The target is Cupin, from Kocuria.

Target sequence: MRHLNEIALQHLNEARHNGHGRSSERLLHQRVLRQTLVALKEGTVLAEHNAPYAGSLQILHGRIRVTSGEDLVLEAGQLHVLPVERHSVEALEDAVLLLTAVTGIEDAAE

Starting binder sequence: GISEAELNKALDKYFTKEEQDLISFIYLGIQFLGKKKDIKEFKRIVADPKNAIKGFSSLKEKLKKRYGEFMRDSYKLFDKLIKLAKKRLQ

Structure prediction before any mutation:
């Protein structure tokens, strides 16, 4: 079984070497709950995100800027609620995020 | 199923850089909100490029029916991707 920090490093390495600067893996899916790891190469922007019913953003590595009317800079060790409003994320350096989402749609079979 | 390595190889082999960017962002959205079967179907579509336009169109409609507004940004990305792929293949 892989450790979260090893998964993060693997995806960050992938993000550094592919043509789009992103690498991601859904780590957990239980009914309406999902957790997805996202690695971003410095300068990569995630614009216009789908908004879950509820969610959080945890920074595992690096620093990001979240823009949703006003800018918020988050760094490793911080946890924040995902904005309900449309928002964007910019990697201010190579970064790894853990996104948590609760959907409003319960899956009967998974 | 299709491994992540196989997916990355298919992207490099069959799709332009602009298409790859859109595909990766759609994939993230599906990973973020979707089901295991949605992830599996998306990977299969990318790995079968001659049917990819039809596959992306079909998957987009399935996701719209299931998720509605929760995945609206993904639908916009699907539309861009399908338009680019159709233009390239003309």
């Amino acid at each position: 079984m892989r450790h979260l920090n090893e998964i993060a490093l693997q995806h960050l390495n992938e993000a550094r070497h592919n043509g789009h600067g992103r690498s991601s893996e859904r780590l957990l899916h239980q009914r309406v709950l999902r957790q997805t790891l996202v690695a971003l190469k410095e300068g990569t922007v995630l614009a216009e995100h789908n908004a879950p019913y509820a969610g959080s953003l945890q920074i595992l590595h690096g620093r990001i800027r979240v823009t949703s009317g006003e800018d918020l800079v988050l760094e490793a060790g911080q946890l924040h609620v995902l904005p309900v409003e449309r928002h964007s994320v910019e990697a201010l350096e190579d970064a790894v995020l853990l996104l948590t989402a609760v959907t409003g749609i319960e899956d009967a079979a998974e | 199923g299709i491994s992540e390595a196989e997916l990355n190889k298919a992207l490099d082999k069959y799709f332009t850089k602009e298409e790859q960017d859109l595909i990766s962002f759609i994939y993230l959205g599906i990973q973020f909100l979707g089901k295991k079967k949605d992830i599996k179907e998306f990977k299969r579509i990318v790995a079968d490029p001659k049917n990819a336009i039809k596959g992306f169109s079909s998957l987009k409609e399935k996701l719209k029916k299931r998720y509605g507004e929760f995945m609206r940004d993904s639908y916009k990305l699907f539309d861009k991707l399908i338009k680019l792929a159709k233009k390239r293949l003309q």

All structures and binding outcomes here are computed predictions, not experimental measurements.

## Trial 1: Gln31 and Lys36

The binder mutations are Gln31 to Ser in helix 2 and Lys36 to His in helix 3. The starting binder has no reliable placement on the target, so neither residue has assignable contacts. If we introduce both, we expect looser binding. The variant's placement is also uncertain, leaving the drop unexplained, and the start remains the parent sequence.

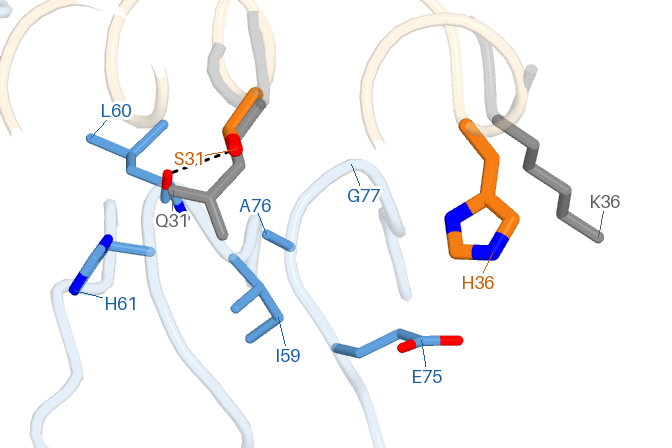
Gln31 to Ser and Lys36 to His, with the old binder overlaid on the new pose, old side chains gray, new ones orange, and target residues including Leu60, His61 and Glu75 blue. Each close-up shows one of several predicted models, with close polar atoms joined by dashes; the discussion ignores those that don't recur across predictions.

## Trial 2: Phe70

Phe70 to Arg changes a helix 5 residue whose contacts are likewise undefined. Predicted affinity improves over the parent sequence. Arg70 forms salt bridges with target Glu106 and Asp107, suggesting that a positive charge anchors the binder at this acidic patch. The mutation is carried forward.

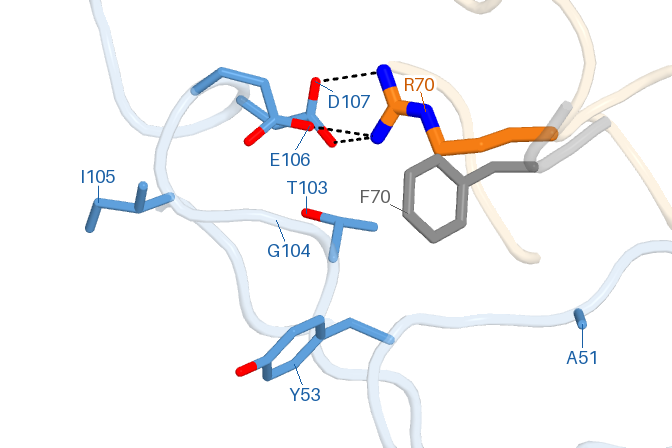
Phe70 to Arg, near target Tyr53, Glu106 and Asp107.

## Trial 3: Phe32 and Arg72

This trial pairs Phe32 to Ile with Arg72 to Ser. Phe32 rests against target Pro52, Leu82, Leu99 and Ala101, while Arg72 lies near target Arg86. The variant is predicted to bind more tightly, and both mutations are kept.

Ile32 retains the Leu99 contact, and Ser72 hydrogen-bonds to target Asn50, as does binder Asp73. Relief of repulsion between the arginines may help, as may a better fit at position 32, but their effects cannot be separated.

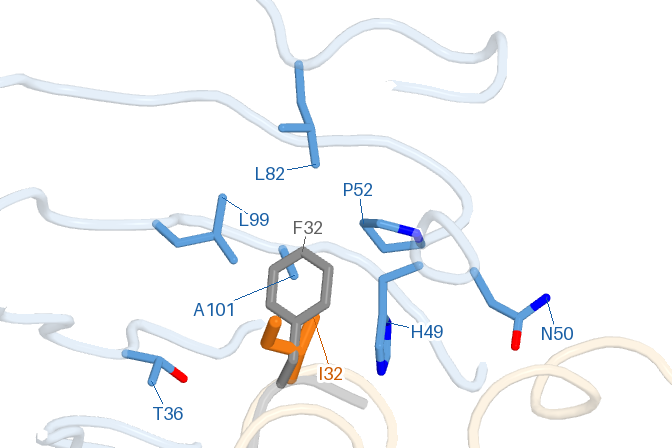
Phe32 to Ile, among target Pro52, Leu82, Leu99 and Ala101.

## Trial 4: Leu33 and Lys36

Leu33 to Tyr accompanies Lys36 to Asp. Leu33 touches target Pro52 and makes a backbone hydrogen bond to target Arg34; Lys36 lies against target His29. The pair likely leaves complex formation about unchanged.

Tyr33 adds contacts with target Thr103 and the Asn50 backbone, and Asp36 forms a salt bridge with target Arg26. Backbone hydrogen bonds lost from binder Ile30 and Gln31 may offset these gains. Neither mutation is kept.

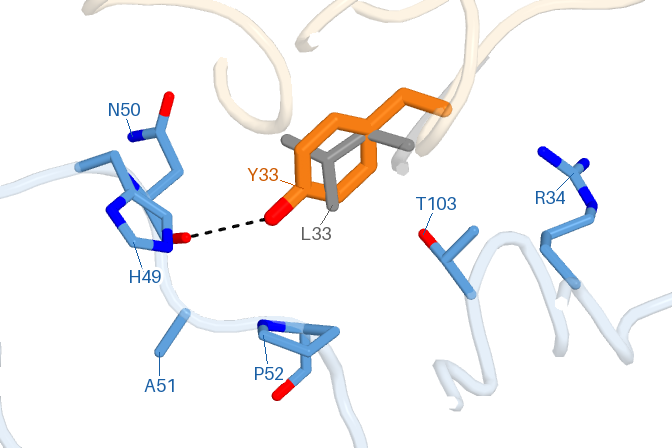
Leu33 to Tyr, beside target Arg34, Asn50, Pro52 and Thr103.

## Trial 5: Gln31 and Asp73

The mutations are Gln31 to Glu and Asp73 to Leu. Gln31 hydrogen-bonds to target Ser24, Arg26 and Thr36, while Asp73 bonds to target Asn50 and pairs with target Arg86. Carrying both, the binder is probably far weaker than the parent sequence, which stays.

No dependable pose remains. Leucine cannot replace aspartate's salt bridge, and glutamate lacks glutamine's amide donor, so either could be responsible.

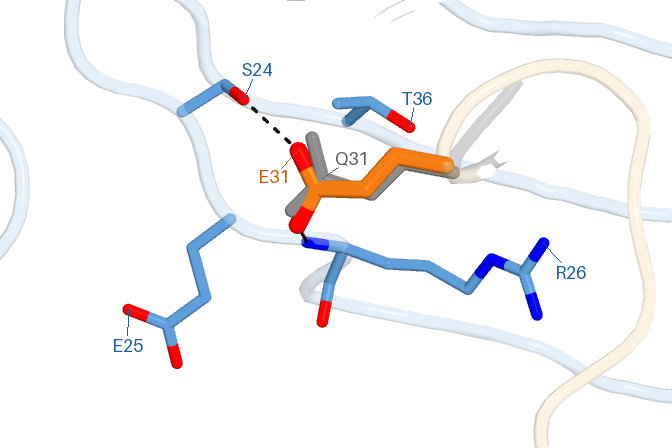
Gln31 to Glu, with target Ser24, Glu25, Arg26 and Thr36.

## Trial 6: Phe25 and Leu33

Phe25 to Leu and Leu33 to Pro both fall in helix 2. Phe25 contacts target Leu46, Ala47 and His49, and Leu33 meets target Arg34 and Pro52. With these mutations, we expect much looser binding. The variant cannot be placed reliably and is dropped. Proline may distort the helix end, though the change at position 25 could also contribute.

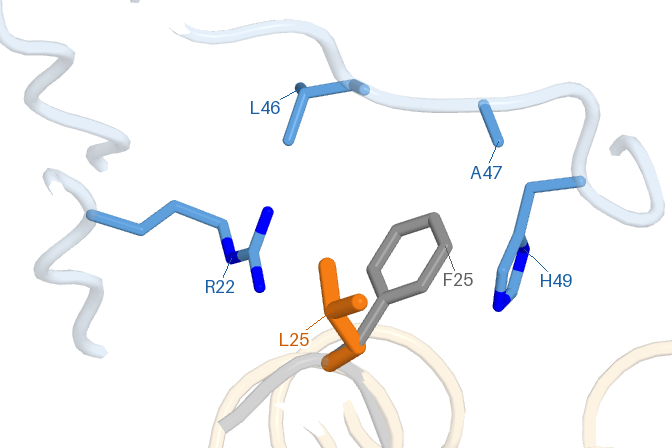
Phe25 to Leu, overlaid on the parent pose near target Leu46, Ala47 and His49.

## Trial 7: Arg70

Arg70 to Glu reverses the charge of the residue paired with target Glu106. Predicted affinity falls sharply, and the binder's position becomes uncertain. Glutamate presumably faces repulsion from the acidic patch, consistent with arginine's advantage over phenylalanine here. Arg70 stays.

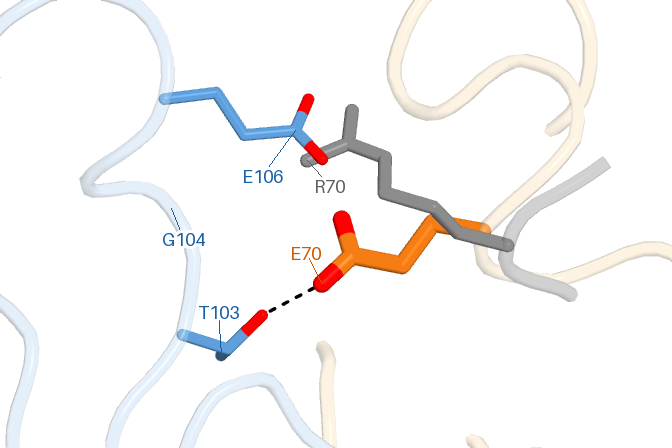
Arg70 to Glu, beside target Thr103, Gly104 and Glu106.

## Trial 8: Arg66 and Asp73

Arg66 to Leu comes with Asp73 to Asn. Arg66, in helix 4, has no persistent target contact, whereas Asp73 engages target His49, Asn50 and Arg86. This variant is modelled to bind more loosely and is not kept.

Leu66 also lacks a lasting contact. Asn73 hydrogen-bonds to target Glu48 and Asn50 but loses the Arg86 salt bridge, a plausible cause that this paired trial does not isolate.

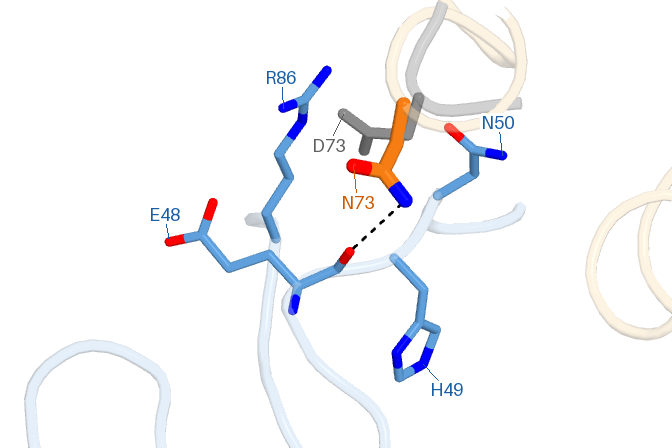
Asp73 to Asn, with target Glu48, His49, Asn50 and Arg86.

## Trial 9: Ser24 and Ile32

Ser24 to Ala and Ile32 to Val trim two binder side chains. The serine hydrogen-bonds to target His20 and Arg22, and the isoleucine touches target Leu99. Together the mutations likely disfavor complex formation strongly, and both are discarded. No clear pose survives, perhaps because the hydroxyl is gone, the hydrophobic reach is shorter, or both.

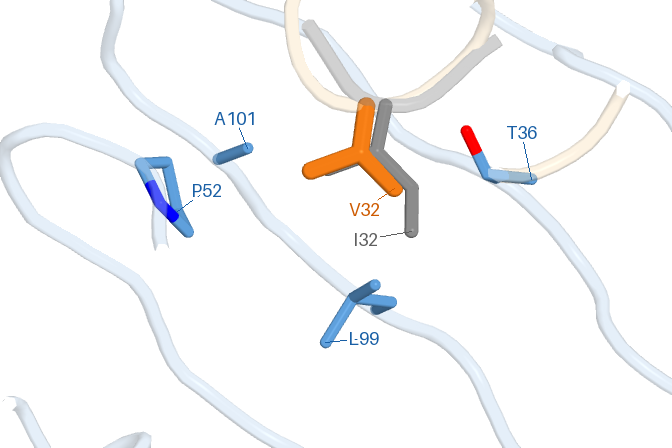
Ile32 to Val, overlaid on the parent pose near target Leu99 and Ala101.

## Trial 10: Leu33 and Lys36

Leu33 to Lys is combined with Lys36 to Asp, replacing residues that lie against target Pro52 and His29, respectively. The resulting binder is probably much weaker than the parent sequence, which stands.

Its placement is unresolved. It differs from the trial 4 variant only at position 33, implicating lysine, whose charge may be unwelcome near target Pro52 and Arg34.

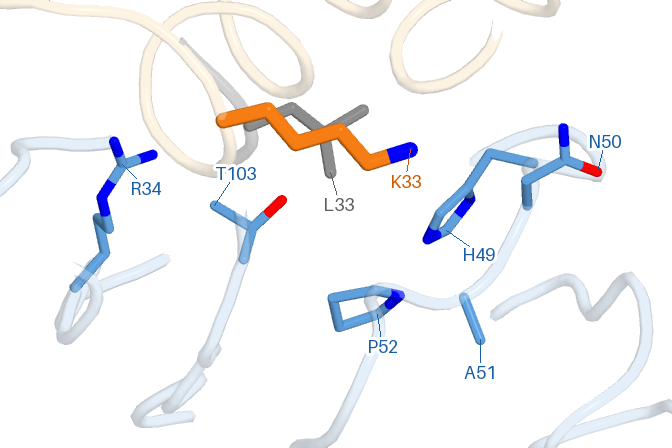
Leu33 to Lys, near target Arg34, Pro52 and Thr103.

## Trial 11: Met71

Met71 to Ser shortens a helix 5 residue that only grazes target Asn50. If we make this mutation, we expect far looser binding. The variant has no trustworthy pose and is set aside. So slight a contact does not explain the loss; methionine may instead support the binder's own fold.

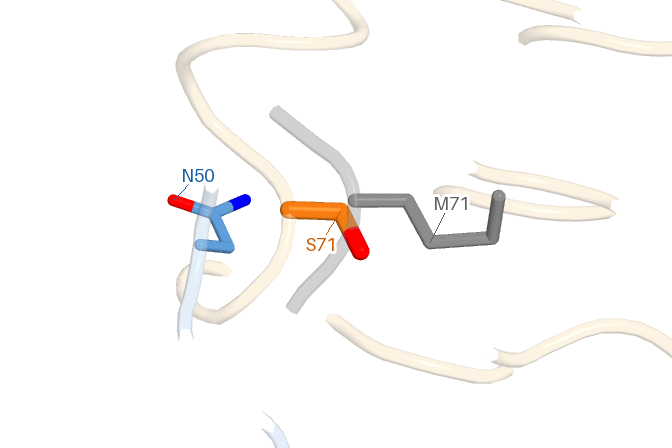
Met71 to Ser, beside target Asn50.

## Trial 12: Lys35

Lys35 to Ser alters a loop residue in contact with target Glu110. Predicted affinity stays about level with the parent sequence. Ser35 just brushes target Arg26 and His29, suggesting that the Glu110 contact contributes little. The mutation is not adopted.

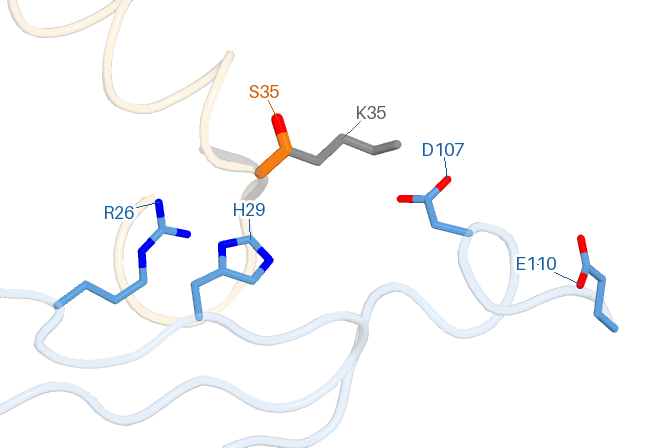
Lys35 to Ser, with target Arg26, His29, Asp107 and Glu110.

## Trial 13: Asn8

Asn8 to Lys changes a helix 1 residue that sits against target Glu14. The variant is predicted to bind much more loosely, so Asn8 stays. Lysine might seem a natural partner for glutamate, yet the binder loses its defined placement, and the contacts do not reveal why.

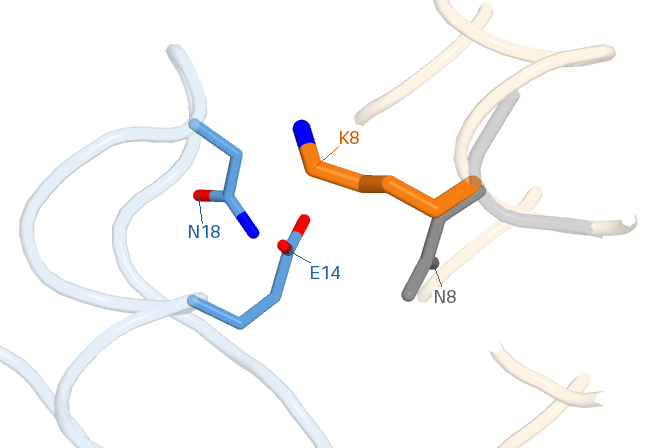
Asn8 to Lys, overlaid on the parent pose near target Glu14 and Asn18.

## Trial 14: Phe25 and Lys36

Phe25 to Gln is paired with Lys36 to Asp. Phe25 lies against target Leu46, Ala47 and His49, and Lys36 against target His29. The pair likely favors complex formation strongly, and both mutations enter the parent sequence.

Gln25 contacts target Arg22 and hydrogen-bonds to the target's Ala47 backbone, while its own backbone bonds to His49. Asp36 forms a salt bridge with target Arg26 and a hydrogen bond with His29. Both appear to suit their polar neighbors. Asp36 brings no net gain in trials 4 and 10, which points toward Gln25 or the combination, but neither mutation is tested alone.

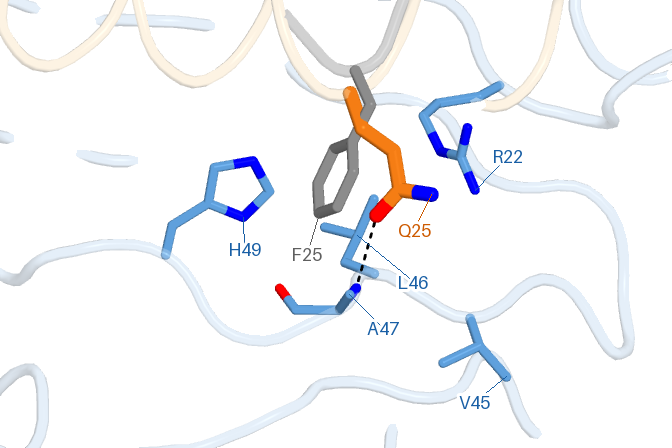
Phe25 to Gln, among target Arg22, Leu46, Ala47 and His49.

## Trial 15: Leu33

Leu33 to Phe enlarges a side chain that now touches target Asn50, Pro52 and Thr103. Carrying it, the binder is probably about as strong as the parent sequence, which is retained. Phe33 adds contact with target Ala51 and a backbone bond to target Arg34, while binder Asp36 loses its hydrogen bond to target His29. As with tyrosine, a ring seems tolerated without clear benefit.

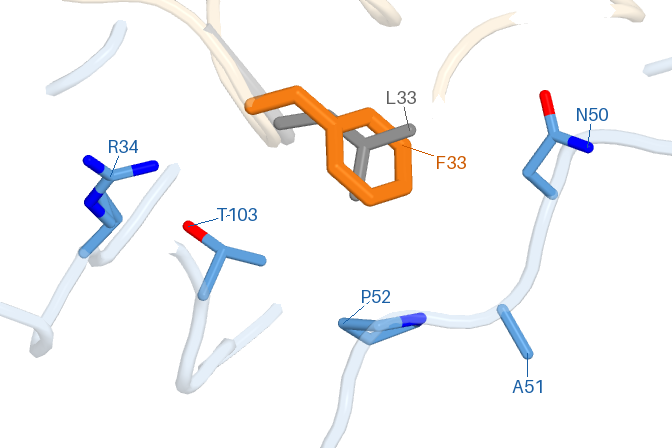
Leu33 to Phe, beside target Asn50, Ala51, Pro52 and Thr103.

## Trial 16: Leu28

Leu28 to Pro replaces a residue within helix 2 that leans on target Leu46. Here we expect far looser binding, and Leu28 stays. Pro28 still reaches Leu46, but other contacts shift: binder Asp21 and Ser24 lose hydrogen bonds to target Arg22 and His20, respectively. Proline lacks the backbone NH that a helix uses, so it probably distorts this segment.

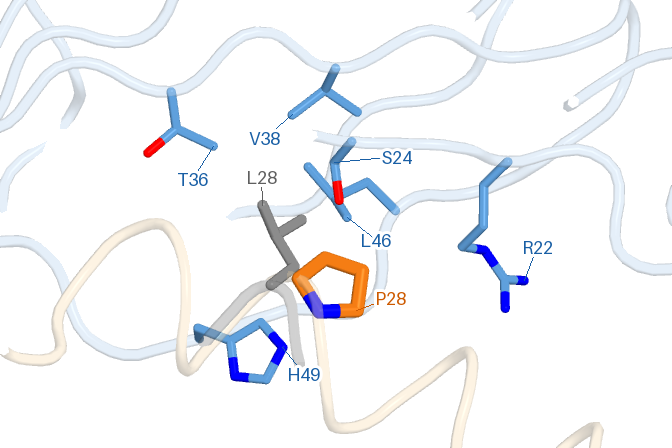
Leu28 to Pro, near target Arg22, Val38 and Leu46.

## Trial 17: Ser24 and Gln25

The binder mutations are Ser24 to Thr and Gln25 to Ala. Ser24 hydrogen-bonds to target His20 and Arg22, and Gln25 to target Ala47 and His49. Predicted affinity declines, and neither mutation is kept.

Thr24 touches His20 and Arg22 without hydrogen-bonding, and Ala25 retains only the backbone bond to His49. Lost polar contacts at either position could account for the decline.

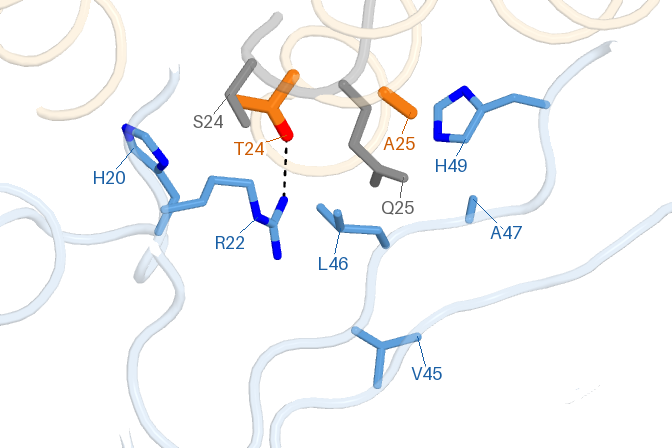
Ser24 to Thr and Gln25 to Ala, with target His20, Arg22, Ala47 and His49.

## The best design and what the target wants

The best design is the trial 14 variant, predicted to bind far better than the start and with a confidently modelled interface. It carries Phe25 to Gln, Phe32 to Ile, Lys36 to Asp, Phe70 to Arg and Arg72 to Ser.

Final binder sequence: GISEAELNKALDKYFTKEEQDLISQIYLGIQILGKDKDIKEFKRIVADPKNAIKGFSSLKEKLKKRYGERMSDSYKLFDKLIKLAKKRLQ

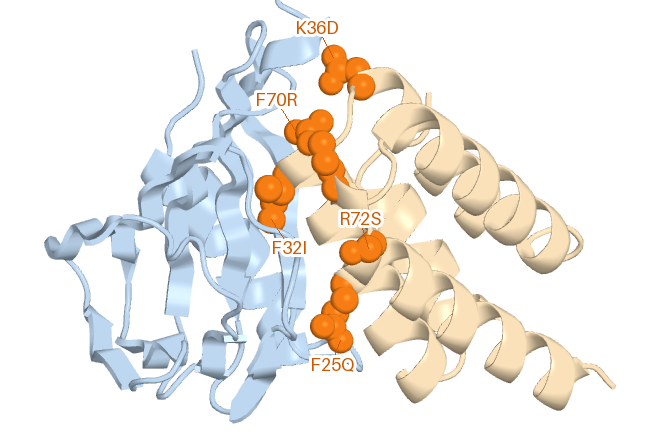
The final complex, with the target pale blue, the binder pale orange and side chains that differ from the start as orange spheres.

The predictions favor an interface carried mainly by binder helices 2 and 5. Helix 2 does best with hydrogen-bonding side chains at 24, 25 and 31: serine for target His20 and Arg22, and glutamines for target Ala47 and Ser24. Hydrophobic residues at 28, 32 and 33 cover target Leu46, Leu99 and Pro52, with aromatics also tolerated at 33.

The clearest charge preference is for arginine at binder position 70, opposite target Glu106. Paired mutations also support aspartates at 36 and 73, facing target Arg26 and Arg86, and a small polar residue at 72 beside target Asn50.

The predictions argue against proline in helix 2, an acid at 70, lysine at 33 and, less directly, arginine at 72. They also favor keeping binder Asn8 and Met71, where the substitutions tried cost much more than their modest contacts would suggest.